# Editing a nanobody against a Roseateles response regulator

The target, a response regulator from Roseateles or one domain of it: MTSRRKLLLIDDDQAITDCLCIVLGGRYDVAVLHQPEQALAAVRRERPDLIVCDLEMPGMDGGDVARTLAQTPDTASVALMFLTGAYTPAEFSARGDALDGHPGQSKQAPLGDIVARVHAEVDAALRRTG

The starting nanobody: QVQLQESGGGLVQAGGSLRLSCAASGRTFSKYAIGWFRQAPGKEREFVATVILRDGLTVYADFVKGRFTLSRDNAKNMVYLQMNSLKPEDTAVYYCGAINLERETSVGRNWDYWGQGTQVTVSS

Folding the sequences together gives this model.
Amino acid sequence: MTSRRKLLLIDDDQAITDCLCIVLGGRYDVAVLHQPEQALAAVRRERPDLIVCDLEMPGMDGGDVARTLAQTPDTASVALMFLTGAYTPAEFSARGDALDGHPGQSKQAPLGDIVARVHAEVDAALRRTG
Amino acid sequence: QVQLQESGGGLVQAGGSLRLSCAASGRTFSKYAIGWFRQAPGKEREFVATVILRDGLTVYADFVKGRFTLSRDNAKNMVYLQMNSLKPEDTAVYYCGAINLERETSVGRNWDYWGQGTQVTVSS
């Protein structure tokens, strides 16, 4: 059995999570969560190397998810990045490719750029724990 | 259980075309995406194109730029990759794969099923 690094995608849009599973599933084991209020349980169950979290979700947004995880000791160290449609790539770049202290990526970017950013953030996360 | 078999590879001149076929067998595929990856010697396997069987949505790698078109024949459980305007850098072994987009396991979703591969060689 080949051991792969693990991602957890948190996004209420199934079309987005399907697309990401397709392009990232060749390299990662990809878990999906459509209901952000279950984020804490999902992180505990899946133990991902990186969380890729949508920002704009009904009820509990990505900022709420990030805060909940940061306030809980056994999940606080898990790396998280945002993937959001709220900004174009240019608008996001003007903000330093980050939101609220977390790396961020525009959903409007080319698919290859999104994949490359995920790879970079997984690598960064592994260096911090290593 | 899903079984995949590729066909249609071969040698072609630059600028030419090939159509790859992927025959899928097994139980209901509505939960799957079926797709194509390629691997050149010394390189990692690279995503090319896929179709989500539930709704027919297609996803293409950026390098495709409209040169490849994915289609399917649901009656025959076939997925096709039409490759036009081929370049020497398209030379690779092409693999058909399947990923269960609705699997709920702790190991996550990944491309668990692969065919044996079909060689595409584009000569200059």

Residues are numbered sequentially along each chain, without an antibody numbering scheme. All structures and binding effects here come from computation, not measurement.

The site centres on a target helix carrying Asp18, Cys21 and Ile22. The binder's Ala33, Phe47, Thr50, Ile52 and Trp111 gather around Ile22, while its CDR3 loop reaches the target strand running from Asp29 to Val32.

## Step 1: Arg54Gln and Asn110Tyr

Put simply, Arg54Gln with Asn110Tyr is predicted to make this binder stick much less tightly. In CDR2, Arg54 forms a salt bridge with target Asp18, whereas neutral glutamine finds no steady partner. In CDR3, Tyr110 keeps asparagine's packing against target Arg4 but loses its hydrogen bond to Asp29. Either loss could contribute, and the starting design stays.

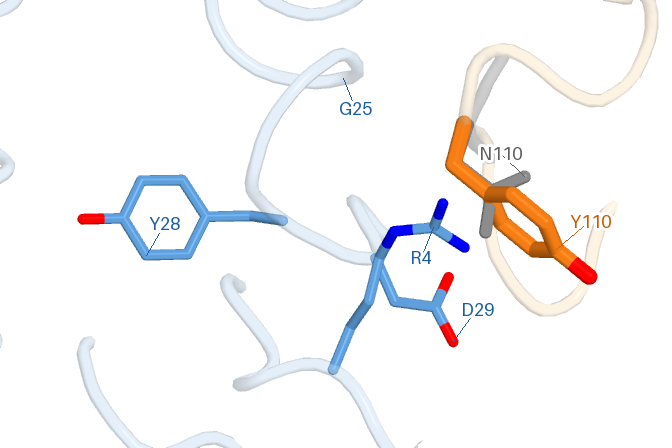
Asn110Tyr near target Arg4 and Asp29, with the old side chain gray, the new one orange and target residues blue. Here and below, any dashes link polar atoms that lie close in one sampled model; only those that persist from model to model count as bonds in the text.

## Step 2: Arg54Gln and Leu101Phe

The Arg54Gln, Leu101Phe variant's predicted grip is far looser than before. Originally, Arg54 pairs with target Asp18, and Leu101 in CDR3 packs against the same residue. The variant has no reliable pose, so lost charge and added bulk are only possible explanations. Neither edit is kept.

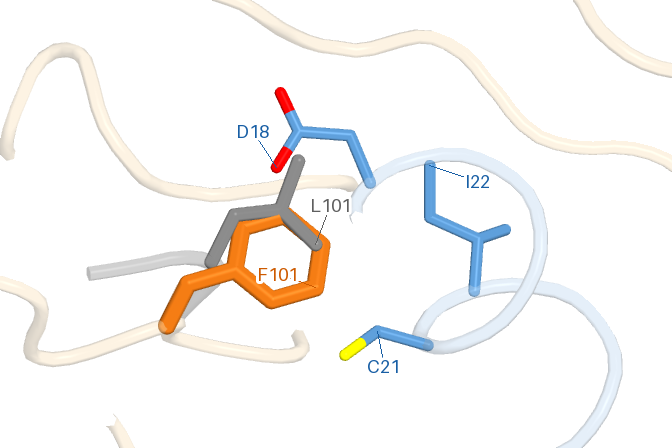
Leu101Phe beside target Asp18, Cys21 and Ile22.

## Step 3: Asn110Arg

Asn110Arg, compared with the best design so far, produces tighter predicted binding. The hydrogen bond to target Asp29 becomes a salt bridge, and packing against target Arg4 persists. Pairing with the acid apparently outweighs the cost of bringing two positive arginines close together. Arg110 is carried forward.

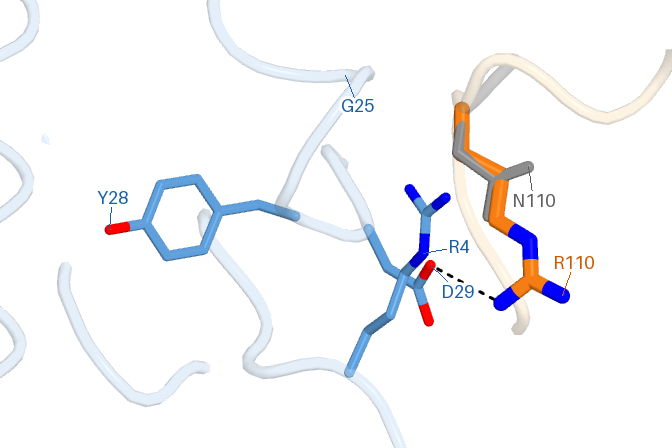
Asn110Arg with target Arg4, Gly25, Tyr28 and Asp29.

## Step 4: Leu101Asp and Gly108Ala

Together, Leu101Asp and Gly108Ala make the modelled binder stick much less tightly. Leu101 rests against target Asp18 and Ile22, while Gly108 in CDR3 only brushes Val30. Aspartate would put a negative charge near Asp18, and alanine could restrict the loop. With no dependable pose, both ideas remain conjecture. The edits are dropped.

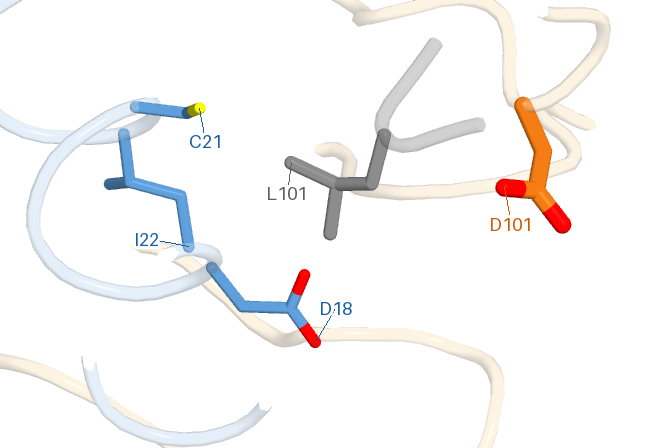
Leu101Asp near target Asp18, Cys21 and Ile22, with the variant laid onto the earlier pose.

## Step 5: Arg54Ser

The Arg54Ser variant's computed grip is looser than before. Short, neutral serine gives up the salt bridge to target Asp18 and makes no lasting contact. The binder's Lys31 pairs with Asp18 instead, but seemingly does not compensate in full. Arg54 stays.

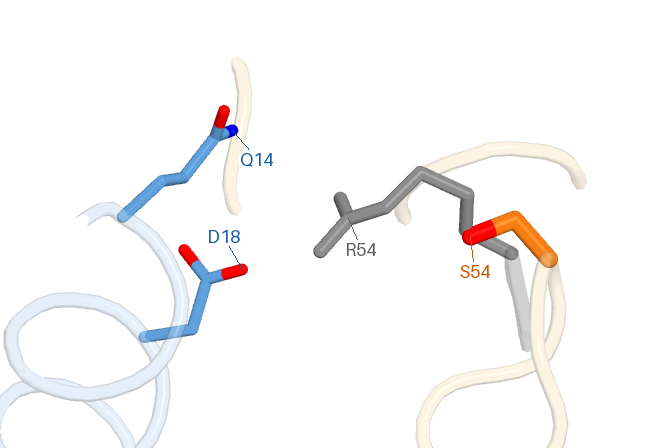
Arg54Ser near target Gln14 and Asp18.

## Step 6: Thr105Asp and Trp111Tyr

Thr105Asp with Trp111Tyr, both in CDR3, produces tighter predicted binding than the best design so far. Thr105 has no steady contact, whereas aspartate hydrogen-bonds to target His34. Tyr111 retains tryptophan's packing on target Ile22 and Gly25 and its hydrogen bonds to their backbones, and also packs against Gly26.

Elsewhere in the binder, Val59 gains contact with Ile22 as Ala33 loses it. Ser106 loses its backbone hydrogen bond to target Lys6, and Arg54 its salt bridge, which therefore seems dispensable here. The credit cannot be divided between the edits, and both are carried forward.

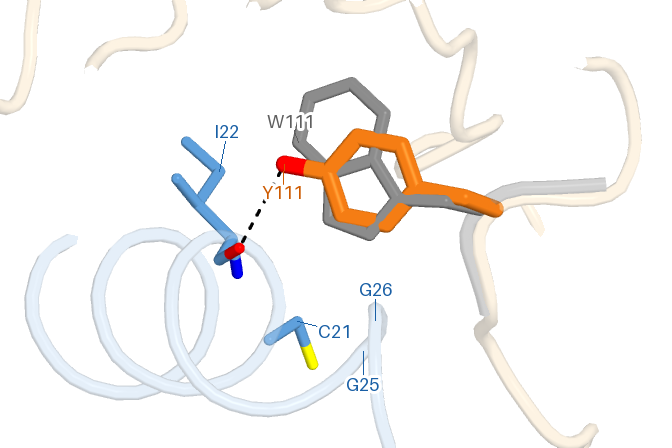
Trp111Tyr with target Cys21, Ile22, Gly25 and Gly26.

## Step 7: Val107Thr

Val107Thr is predicted to leave the binder sticking much as before. In CDR3, valine grazes target Val30, and the similarly sized threonine grazes Asp29. The binder's Ala33 and Ser106 recover their earlier contacts without evident benefit. Val107 stays.

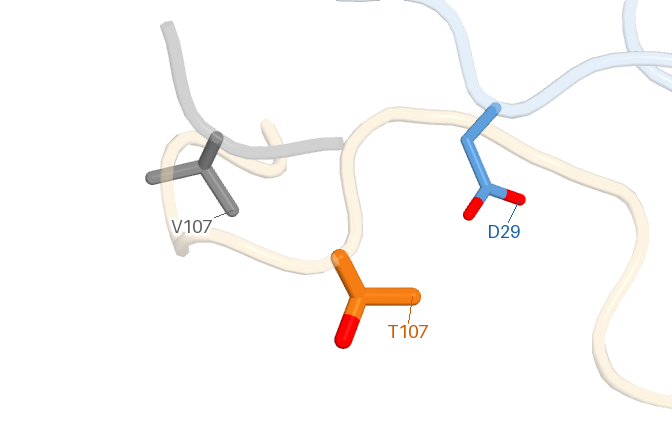
Val107Thr near target Asp29, with the old binder laid onto the new pose.

## Step 8: Ile52Met and Arg109Ser

The Ile52Met, Arg109Ser variant's expected grip is much looser. In CDR2, Ile52 packs on target Ile22, but methionine lies against Asp18 instead. In CDR3, Arg109 packs on target Cys21 and Val32 and shares a backbone hydrogen bond with Val30, while serine merely skims Asp29 and Val30. The binder's Arg110 also leaves Arg4. Lost packing at either edited position could be responsible, and neither edit is kept.

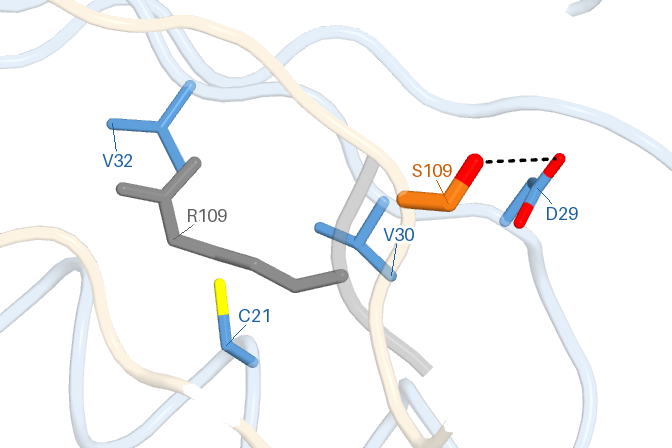
Arg109Ser with target Cys21, Asp29, Val30 and Val32.

## Step 9: Ser106Arg

Ser106Arg, compared with the best design so far, produces roughly equivalent predicted binding. This CDR3 serine lies at the fringe of target Val32, Arg45 and Glu46. Arginine forms no salt bridge with Glu46, and its hydrogen bond to target Lys6 uses backbone, which serine can also supply. Ser106 stays.

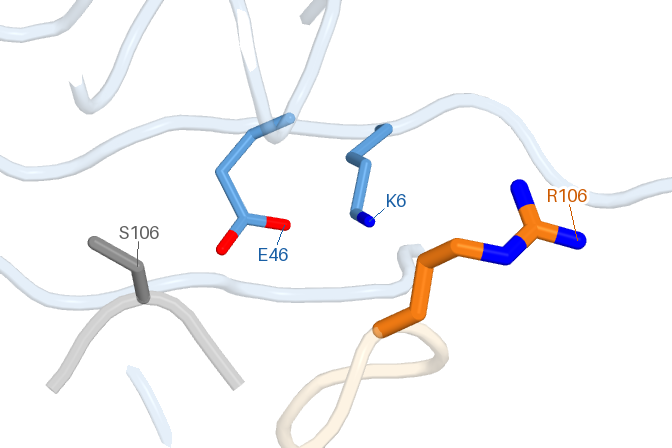
Ser106Arg near target Lys6 and Glu46, with the old binder laid onto the new pose.

## Step 10: Ile52Thr and Arg110Trp

Put simply, Ile52Thr with Arg110Trp is expected to make the binder stick far less tightly. Smaller, polar threonine hardly reaches target Ile22, which exchanges the binder's Val59 for Ala33 as a neighbour. Tryptophan still packs on target Arg4 but cannot form the salt bridge to Asp29. Both losses plausibly matter, and both edits are dropped.

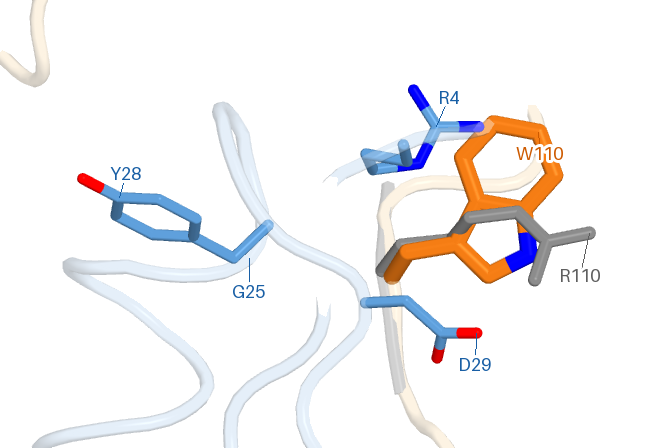
Arg110Trp with target Arg4, Gly25, Tyr28 and Asp29.

## Step 11: Asp105Glu

The Asp105Glu variant's predicted grip is about as tight as before. Aspartate hydrogen-bonds to target His34, and the longer glutamate bonds to that residue's backbone. Either acid apparently serves, so Asp105 stays.

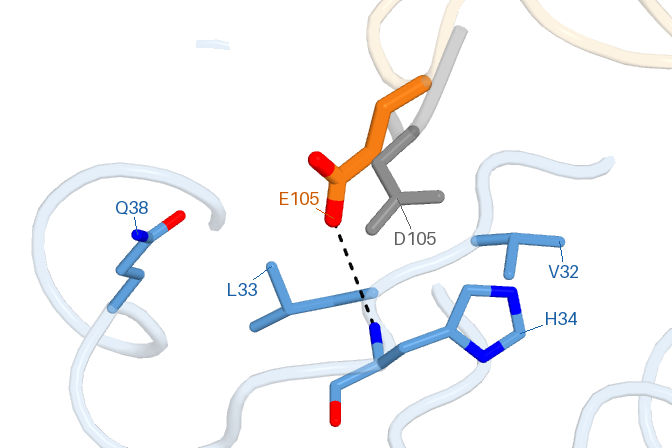
Asp105Glu near target Val32, Leu33, His34 and Gln38.

## Step 12: Ser106Lys

Ser106Lys produces computed binding similar to that of the best design so far. Like arginine, lysine trades serine's glancing contacts for a backbone hydrogen bond to target Lys6. The binder's Arg54 and Arg109 also gain salt bridges to target Asp18, and the contacts do not explain why these bring no benefit. The edit is not kept.

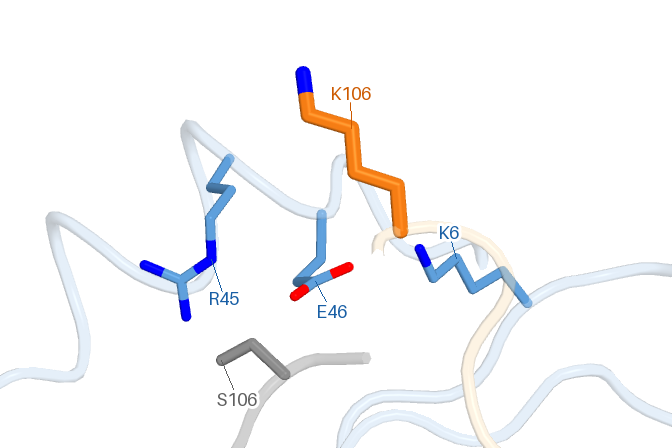
Ser106Lys near target Lys6, Arg45 and Glu46, with the old binder laid onto the new pose.

## Step 13: Val107Tyr

Val107Tyr is predicted to leave the binder sticking about as tightly. Where valine brushes target Val30, the large ring only brushes Lys6 and Asp29. Together with the threonine variant, this suggests a peripheral position with room to spare. Val107 stays.

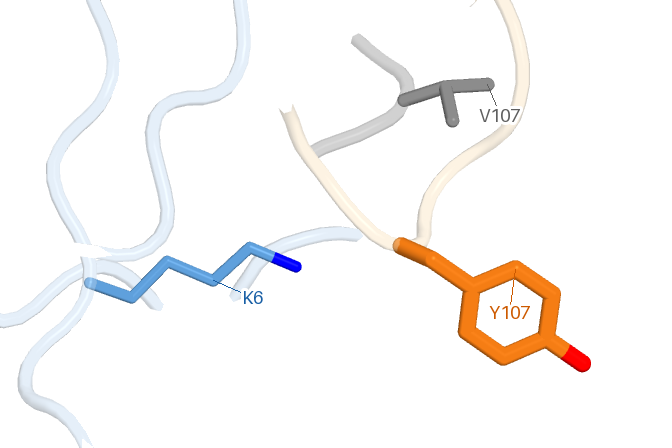
Val107Tyr near target Lys6, with the old binder laid onto the new pose.

## Step 14: Arg109Trp and Tyr111Ser

The Arg109Trp, Tyr111Ser variant's modelled grip is far looser, and no trustworthy pose emerges. Tryptophan may fit poorly where flexible Arg109 lies against target Cys21 and Val32. Serine lacks the ring with which Tyr111 covers target Ile22, Gly25 and Gly26. These effects cannot be separated, and neither edit is kept.

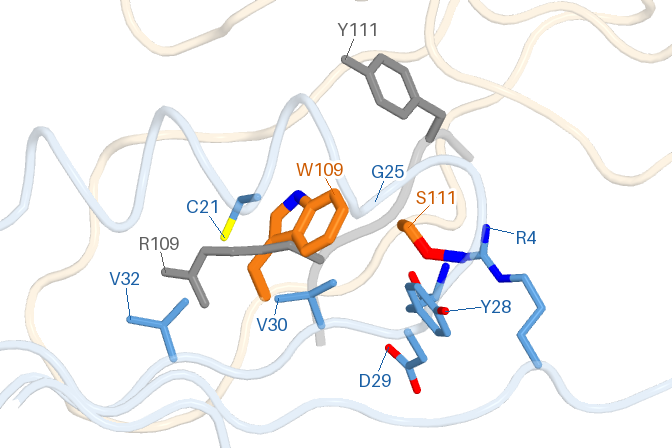
Arg109Trp and Tyr111Ser near target Cys21, Gly25, Val30 and Val32.

## Step 15: Arg110Pro

Arg110Pro, compared with the best design so far, produces much looser predicted binding. Proline loses both the salt bridge to target Asp29 and the packing on Arg4. The binder's neighbouring Tyr111 also loses its backbone hydrogen bond to target Gly25, suggesting that the rigid ring distorts the loop. Arg110 stays.

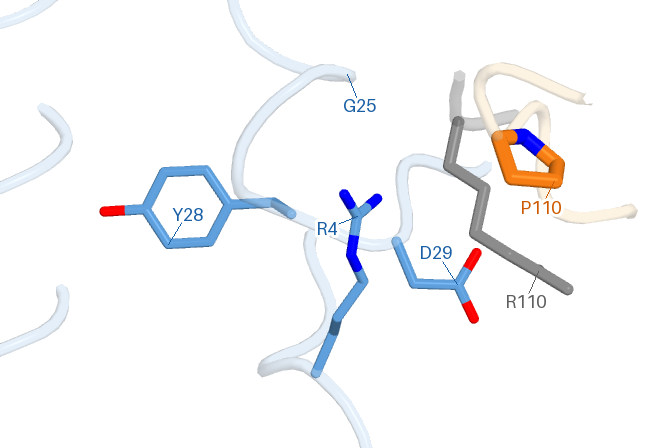
Arg110Pro near target Arg4, Gly25, Tyr28 and Asp29.

## What the target wants from a binder

The best design overall comes from step 6 and combines Thr105Asp, Asn110Arg and Trp111Tyr. It is predicted to bind far better than the start, with a confidently modelled interface.

Its sequence: QVQLQESGGGLVQAGGSLRLSCAASGRTFSKYAIGWFRQAPGKEREFVATVILRDGLTVYADFVKGRFTLSRDNAKNMVYLQMNSLKPEDTAVYYCGAINLEREDSVGRRYDYWGQGTQVTVSS

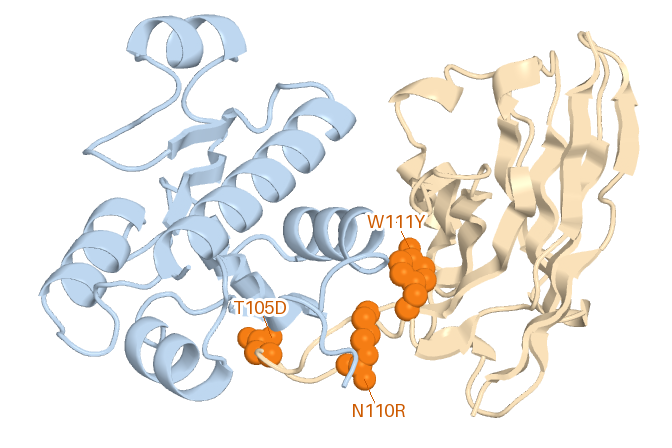
The final complex, with the target pale blue, the binder pale orange and side chains that differ from the start as orange spheres.

The predictions favor a largely nonpolar cover for the target helix. The binder's Phe47, Thr50, Ile52, Val59, Leu101 and Tyr111 surround target Ile22, with Ile99 against Cys21. Framework Asp62, never edited, hydrogen-bonds to the backbone of target Leu111 and Gly112.

In CDR3, the clearest preference is for arginine at 110, facing target Asp29. The predictions also favor a long, flexible side chain at 109, an acid at 105 near target His34, and tyrosine at 111, although this support rests on paired edits. Binder positions 106 and 107 tolerate varied side chains without gain.

The predictions argue against proline at 110 and serine at 54, though Arg54's salt bridge is absent from the final model. More tentatively, because the edits came in pairs, they discourage aromatic rings at 109 and 110, phenylalanine or aspartate at 101, replacing Ile52, and shrinking 109 or 111 to serine.